# Redesigning a minibinder against a B30.2/SPRY domain, one mutant at a time

The target is a B30.2/SPRY domain-containing protein from Characiphysae.

Target sequence: MSRLWTVGRNWTPVTLDPNTAHPKLHLSDDLTAVEKRDQISSVPDNPERFDKSWCVLGSEGFNSGTHCWDVQVGDSDYWILGLIPESVTRKGYSFWNLVWSLGYSKSRDKYWIRCPGQSVLFLTPKEKLQRVRVQLDWDRGKLTFTDLLTNTHLHTITHTFTERLLPLFWIKSDYPLRILPC

Starting binder sequence: MKKEELPKEVEDLIYLLPPMGYDEFDKRLSKFGLSDEDKIELLKEILKETEDEYDKEQIEDMIEFFEKKIKQ

Predicted starting complex, target first:
């Protein structure tokens, strides 16, 4: 029996909140996968929904403890995995100034770490990432990204968090992102 | 400062436009001596070469941001 998920001791799995999803994003029925489609969904422009950026959030936010989610990024050509404070506007593009994240673009062949108020940090993994573990230790202020295929550390962001944080997923390509089972 | 003299760091910022906040873009380009008018001109040149509709919309929104800033 594998215990790959034992690092994250809070056992509530991350699922996606359809009320936050940009209208071009389509979620699987079990709320664990997201893809972008050309067809815009007929959804309201509610305050919690992204209207410009192709984002969707996790359904639960965190303000204590240790949490972990694993994401299959596969052949997706452009994706971002991160955390956003619950209070930040989801309209327009300016919220990106307040997001902690790991991103990838195939066309630029670049991986990057973004933190509020800091210059972008470029990463050079030896191999294209397929599965990424995101680990949040809210209490110690650590956000860690790990390459699950090779079980190697990618980067750790250190920051004293003061607000509830929500998992953030951004996807440009029509290849889906999938939250893997714990 | 001329656009062709922009360093690689600025080129990387352009690459990251969808995830980059407008304040960070503004701050980094001002560091190289670009005025708000220069930033608009650069964004318009980038827009001409941009094929992706999402990237176009973001660049157009950034141009509008700087145009409003100048009008004040």
């Amino acid at each position: 029996m594998s215990r790959l998920w034992t690092v994250g001791r809070n056992w509530t799995p991350v699922t996606l909140d359809p009320n936050t999803a940009h209208p071009k994003l389509h979620l699987s029925d079990d709320l664990t996968a997201v893809e972008k489609r050309d067809q815009i969904s007929s959804v309201p422009d509610n305050p919690e929904r992204f209207d410009k950026s192709w984002c969707v959030l996790g359904s639960e936010g965190f303000n204590s403890g240790t949490h972990c989610w694993d994401v299959q990024v596969g052949d997706s050509d452009y994706w971002i995995l991160g955390l956003i404070p619950e209070s930040v506007t989801r309209k327009g593009y300016s919220f990106w100034n307040l997001v902690w994240s790991l991103g990838y673009s195939k066309s630029r062949d670049k991986y990057w770490i973004r933190c509020p108020g800091q210059s972008v940090l470029f990463l050079t993994p030896k191999e294209k990432l397929q599965r990424v573990r995101v680990q949040l230790d809210w209490d110690r202020g650590k956000l860690t990204f790990t390459d699950l295929l090779t079980n190697t550390h990618l980067h750790t962001i250190t920051h004293t968090f003061t607000e509830r944080l929500l998992p953030l997923f951004w996807i440009k390509s029509d290849y889906p992102l999938r939250i893997l089972p714990c | 400062m001329k656009k062709e003299e922009l360093p690689k760091e600025v080129e990387d910022l352009i690459y990251l436009l969808p995830p980059m906040g407008y304040d960070e873009f503004d701050k980094r380009l001002s560091k190289f001596g670009l005025s708000d008018e220069d930033k608009i001109e650069l964004l318009k040149e980038i827009l001409k070469e941009t094929e992706d509709e999402y990237d176009k919309e973001q660049i157009e929104d950034m141009i509008e941001f700087f145009e409003k800033k100048i009008k004040q």

Every structure and every outcome described here is a computational prediction; none of it was measured in an assay.

1. What happens if Y22, near the start of the binder's helix 2, loses its hydroxyl through Y22->F? The mutant shows a large predicted gain and becomes the best design so far. Y22 packs on the target's Y93, and F22 keeps that contact while the pose shifts. In the new pose, the binder's E11 forms a salt bridge with the target's R108. A less polar ring probably suits the aromatic Y93 well, though the shift may matter as much.

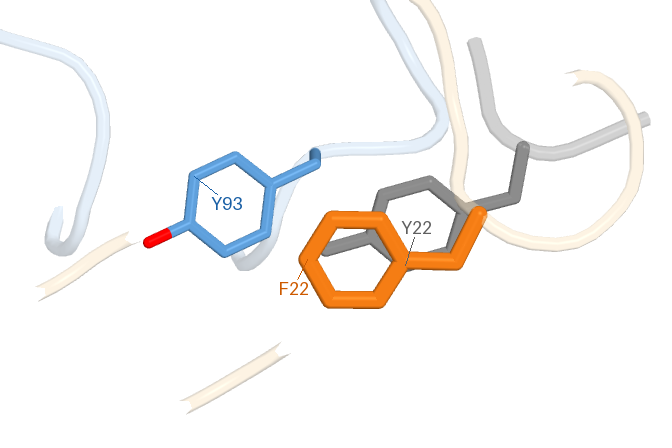
Close-up of Y22->F, with the old side chain in gray, the new one in orange and the target's Y93 in blue. Throughout, dashed lines are the polar contacts of just the one model drawn; the description keeps to bonds found in a majority of the models.

2. Can three neighbors change at once, with Y15->L + L17->I + P19->N across the end of helix 1 and the loop after it? Predicted binding stays about the same, so F22 remains the only change carried forward. L15 packs on the target's R108 and F122, where Y15 made little contact. I17 loses the packing L17 had on S105, R108, K110 and W112. N19 keeps I80, W96 and a backbone hydrogen bond to R114, but trades W112 for W170. E11 also loses its salt bridge with R108, so gains and losses may roughly cancel.

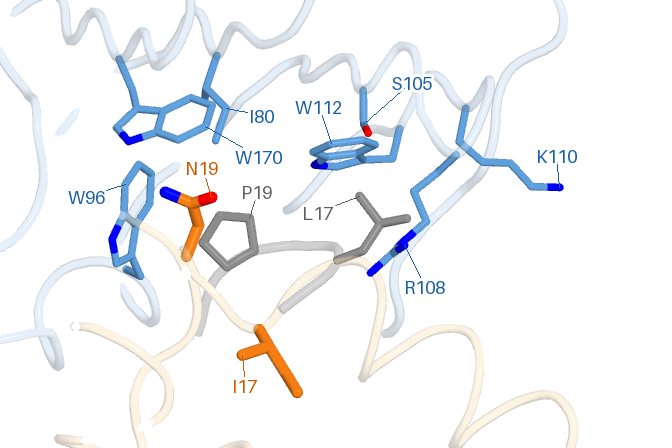
Close-up of P19->N and L17->I with the target's I80, W96, S105, R108, K110, W112 and W170.

3. Does D61, on helix 4, need its side chain, or will D61->G do? The change is predicted to destabilize the complex severely, and it is dropped. D61 forms a salt bridge with the target's K52 and both packs on and hydrogen-bonds to Y93. G61 only grazes Y93 and S94, and the binder settles in a different pose. Glycine has no side chain to replace those contacts and tends to loosen helices, which may explain the loss.

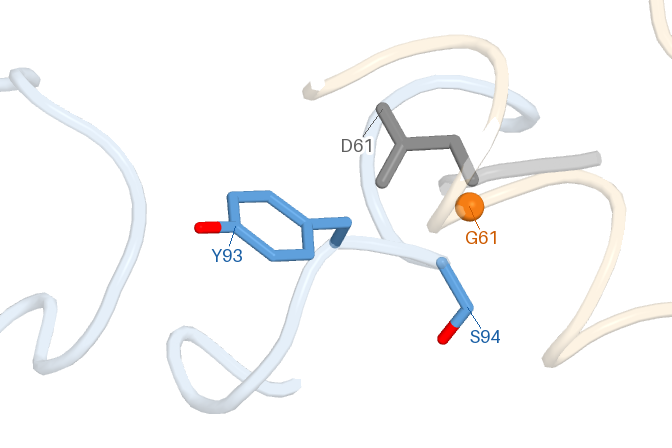
Close-up of D61->G, the old binder laid onto the new pose, with the target's Y93 and S94.

4. How much can hang on M20, a loop residue with only light contacts, when it becomes M20->V? A great deal, it seems: the predicted loss is large, and M20 stays. Both side chains only brush the target's W96, N97 and R114, with M20 also reaching Y93. The pose shifts, and the salt bridges from E11 to R108 and from D12 to K110 disappear. The small local difference does not explain so large an effect.

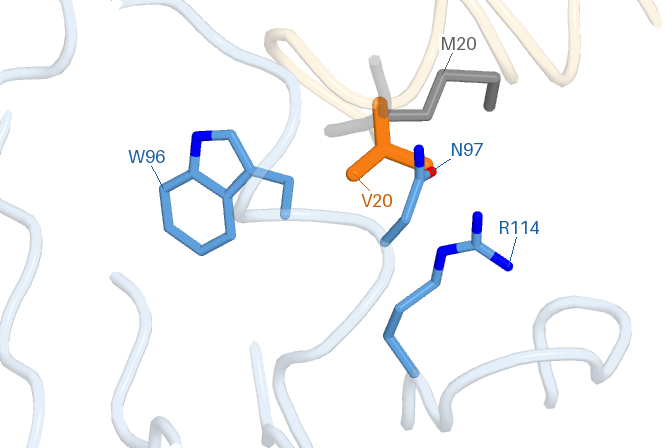
Close-up of M20->V with the target's W96, N97 and R114.

5. What if charges are replaced at both ends of the binder, with K8->D + D52->M + E53->Y? This mutant is predicted to impair binding strongly, and none of its changes is kept. K8 sat close to the like-charged R108 of the target, and D8 makes no steady contact. M52 and Y53 each make a backbone hydrogen bond to K172, but D52's packing on K172 is gone, as are E53's salt bridge with the target's K24 and its packing on W54. Removing acids beside target lysines is a plausible cost, though the three changes cannot be separated.

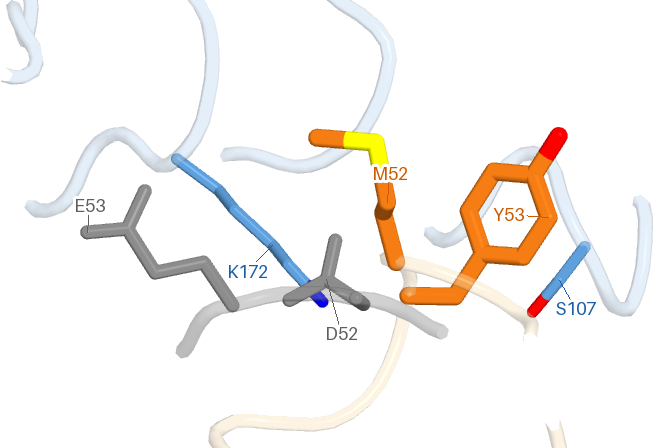
Close-up of E53->Y and D52->M, the old binder laid onto the new pose, with the target's S107 and K172.

6. Does the valine at position 20 fare differently beside an asparagine, as P19->N + M20->V? The result is still a predicted loss, though a smaller one than M20->V gives alone, and the best design so far stands. N19 again swaps the target's W112 for W170 while keeping I80, W96 and the backbone hydrogen bond to R114. V20 still makes only light contact. D12 now packs on V120 and F122, but E11 loses R108. These mixed contacts do not settle why the mutant falls short.

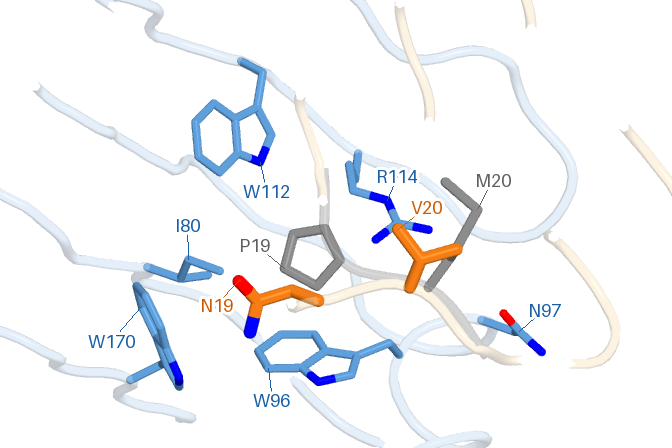
Close-up of P19->N and M20->V with the target's I80, W96, N97, W112, R114 and W170.

7. Can the loops take more aliphatic character, with P18->L + D52->V, while E53->D shortens an acid? Binding is predicted to suffer badly, and all three changes are discarded. P18 packs on the target's W112, R114 and V120, whereas L18 merely grazes Y78. V52 hardly meets K172, and D53 loses both the salt bridge with K24 and the packing on W54. The uncharged V52 offers K172 no opposite charge, which may contribute, but the pose also shifts and no single change can be blamed.

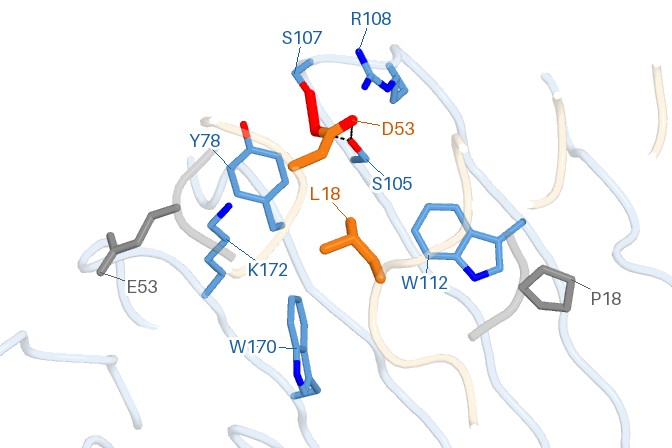
Close-up of E53->D and P18->L, the old binder laid onto the new pose, with the target's Y78, S105, S107, R108, W112, W170 and K172.

8. What does a new aromatic on helix 4 do for the earlier loop pair, in P19->N + M20->V + Q58->Y? This mutant is predicted to improve binding, and all three changes are carried forward alongside F22. N19 and V20 make the same contacts as in the mutant with only those two changes, which was a predicted loss, so Q58->Y makes the difference in this setting. Q58 already packs on the target's Y93, and so does Y58. An aromatic ring probably makes a better partner for Y93 than an amide does.

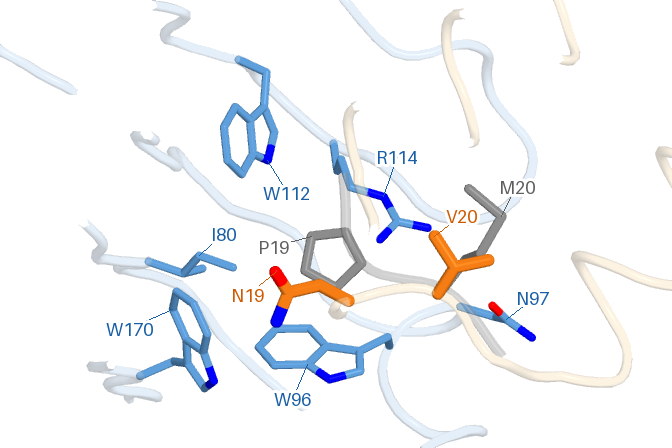
Close-up of P19->N and M20->V with the target's I80, W96, N97, W112, R114 and W170.

9. Is the shape of the aliphatic at position 16 important, and is the acid at 24, tested together as L16->I + E24->V? The prediction barely moves, so L16 and E24 stay. I16 keeps L16's packing on the target's W112, R114 and V120 and adds F122. V24 still packs on N97 but gives up E24's salt bridge with R114. The preserved hydrophobic contact at 16 may help offset that lost charge pair.

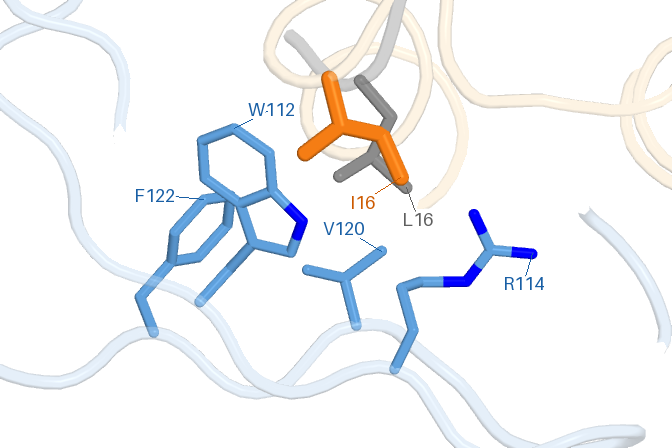
Close-up of L16->I with the target's W112, R114, V120 and F122.

10. Would more polar character at 15 and less charge at 24 matter, as Y15->H + E24->Q? Again there is no clear predicted change, and neither substitution is adopted. H15 keeps the packing on the target's K110 and F122 but loses Y15's contacts with R108, including a backbone hydrogen bond. Q24 still packs on N97 and replaces the salt bridge to R114 with a hydrogen bond. Staying polar at 24 may be enough to keep R114 engaged.

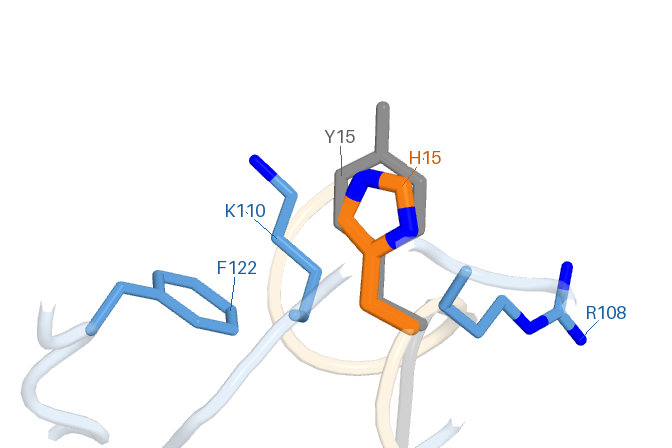
Close-up of Y15->H with the target's R108, K110 and F122.

11. What follows from removing the hydroxyl at 15 and restoring the original proline at 19, as Y15->F + N19->P? The complex is predicted to be much less stable, so Y15 and N19 remain. F15 holds only R108 of the target, losing K110, F122 and the backbone hydrogen bond. P19 keeps I80, W96 and its backbone hydrogen bond to R114 but lets go of W170. Lost hydrophobic contact with F122 may be part of the cause, but the pair cannot be split.

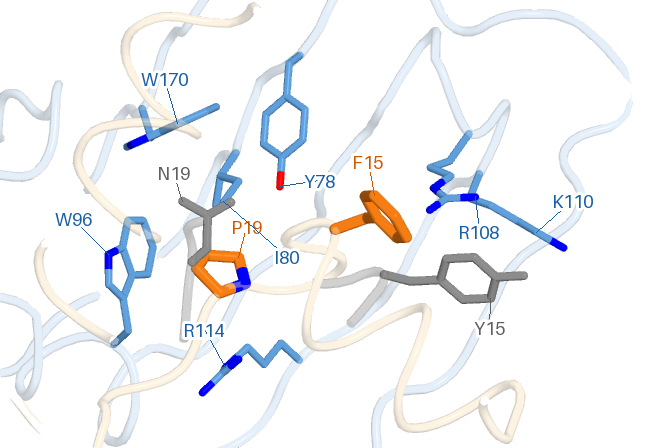
Close-up of N19->P and Y15->F with the target's Y78, I80, W96, R108, K110, R114 and W170.

12. Can the acids facing K172 be neutralized while a nearby hydroxyl is removed, through D52->Y + Y54->F + D55->N? The answer is a predicted loss, and the acids and Y54 are retained. Y52 packs on the target's K172 but lacks D52's salt bridge, and N55 drops its own salt bridge to the same lysine. F54 still packs on W54, yet loses its packing on W170 and K172 and its hydrogen bonds to W170 and the backbone of W54. K172 is left without two negative partners, a likely contributor.

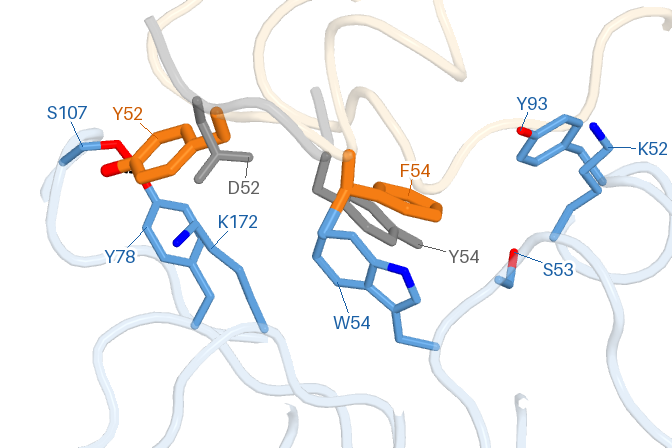
Close-up of Y54->F and D52->Y with the target's K52, S53, W54, Y78, Y93, S107 and K172.

13. Will helix 1 accept a proline near its end, as L16->P? It is predicted to impair binding greatly, and L16 stays. L16 packs on the target's W112, R114 and V120; P16 reaches R108 instead, and the pose shifts. Y15 also loses K110 and F122. Proline commonly disrupts helices, so a disturbed helix end is a reasonable explanation.

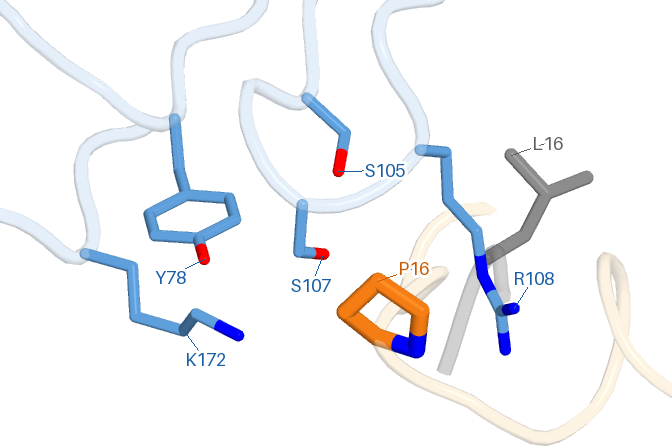
Close-up of L16->P, the old binder laid onto the new pose, with the target's Y78, S105, S107, R108 and K172.

14. What if two polar positions become leucine, with Y15->L + D61->L? This brings a predicted gain, and both leucines join the best design so far. L15 keeps its packing on the target's F122 and its backbone hydrogen bond to R108. L61 gives up D61's salt bridge with K52 and only lightly touches K52 and Y93. L17 adds a backbone hydrogen bond to Y78. An aliphatic side chain plausibly suits F122, but the contacts do not fully explain the gain or divide it between the changes.

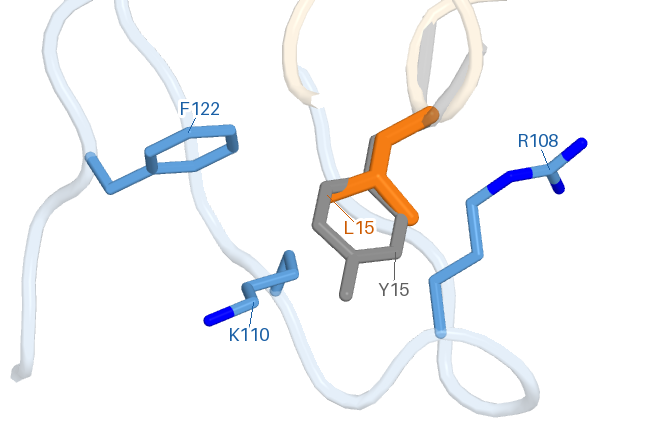
Close-up of Y15->L with the target's R108, K110 and F122.

15. Can position 16 carry a charge, with L16->E + R28->K? The predicted loss is large, and both changes are rejected. L16 packs on the target's W112, R114 and V120, while R28's side chain hydrogen-bonds to the backbone of Q118. The mutant has no reliable predicted placement, so its new contacts cannot be read. An acid is a poor match for W112 and V120, which may account for part of the damage.

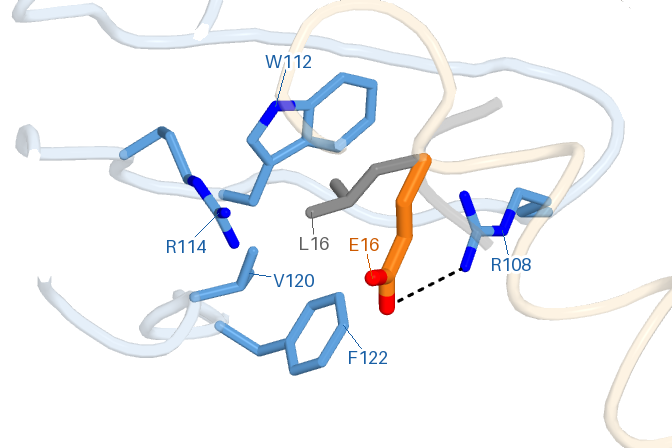
Close-up of L16->E with the target's R108, W112, R114, V120 and F122.

16. Are the aromatics at 22 and 54 replaceable by aliphatics, as F22->L + Y54->V? Together these changes are predicted to destabilize the complex strongly, and both aromatics stay. L22 loses steady contact with the target's Y93. V54 keeps W54 but loses S53, W170 and K172, including the hydrogen bond to W170. Missing aromatic surface is a likely factor, with no way to tell which position matters more.

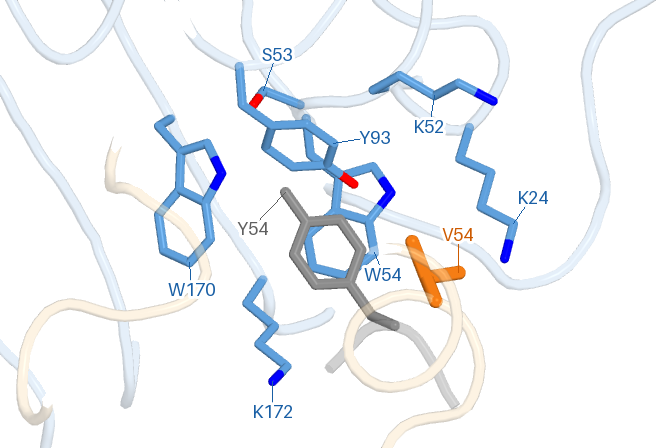
Close-up of Y54->V with the target's K24, K52, S53, W54, Y93, W170 and K172.

17. Could the loop residue L17 become basic, as L17->R? Binding is predicted to be far weaker, so L17 is kept. Its backbone hydrogen-bonds to the target's Y78 and R108, but the mutant yields no trustworthy pose to compare. Bringing a positive charge near R108 probably creates repulsion.

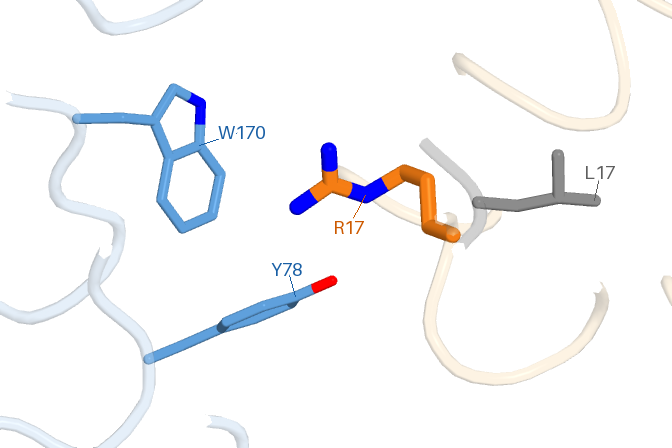
Close-up of L17->R with the target's Y78 and W170.

18. How does the binder cope with three shorter side chains, E24->N + R28->N + Y54->A? This too is a large predicted loss, and none of the changes is accepted. E24 packs on the target's N97 and pairs with R114, R28 hydrogen-bonds to the backbone of Q118, and Y54 packs on S53, W54, W170 and K172. No dependable pose emerges for the mutant. Alanine lacks both the ring and the hydroxyl of Y54, a plausible part of the problem.

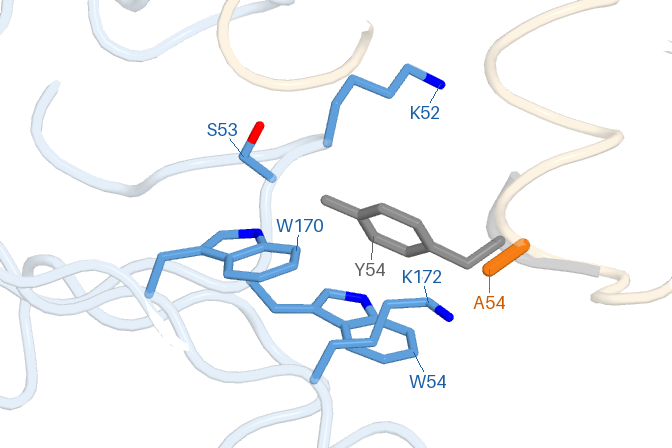
Close-up of Y54->A, the variant laid onto the earlier design's pose, with the target's K52, S53, W54, W170 and K172.

The overall best is therefore the mutant carrying Y15->L + P19->N + M20->V + Y22->F + Q58->Y + D61->L, a large predicted gain over the start.

Final binder sequence: MKKEELPKEVEDLILLLPNVGFDEFDKRLSKFGLSDEDKIELLKEILKETEDEYDKEYIELMIEFFEKKIKQ

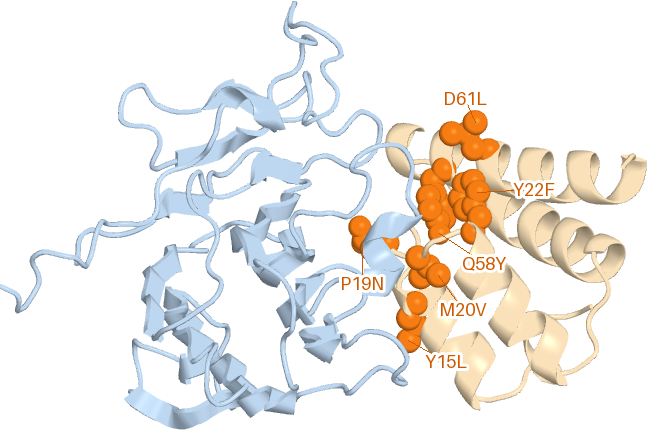
The whole final complex, with the target in pale blue, the binder in pale orange and the side chains that differ from the start as orange spheres.

## What this target wants from a binder

The predictions favor an aliphatic side chain at position 16, against the target's W112, R114 and V120: leucine and isoleucine both serve, while proline and glutamate do not. Leucine at 15 suits F122, and a hydrophobic residue at 17 looks safer than arginine beside R108.

Aromatics are favored around Y93 and W170. Phenylalanine at 22 and tyrosine at 58 both pack on Y93, and the tyrosine at 54 combines packing on W54 and W170 with a hydrogen bond. Every replacement tried at 54 came with a predicted loss, though always alongside other changes.

Near K172, acids at 52 and 55 are the better choice, and E57 pairs with K52. At 24, glutamate pairs with R114, but valine and glutamine were tolerated in combination, so that charge seems helpful rather than essential. R28's hydrogen bond to the backbone of Q118 is worth keeping, although its changes were never tested alone.

Some positions depend on their surroundings. Valine at 20 is predicted to be harmful alone but acceptable beside N19 and Y58. At 61, glycine is harmful, while leucine is accepted together with L15, so the salt bridge to K52 is not indispensable. The predictions advise against helix-disrupting residues, acids facing the hydrophobic patch, added positive charge near R108, and trimming the aromatics.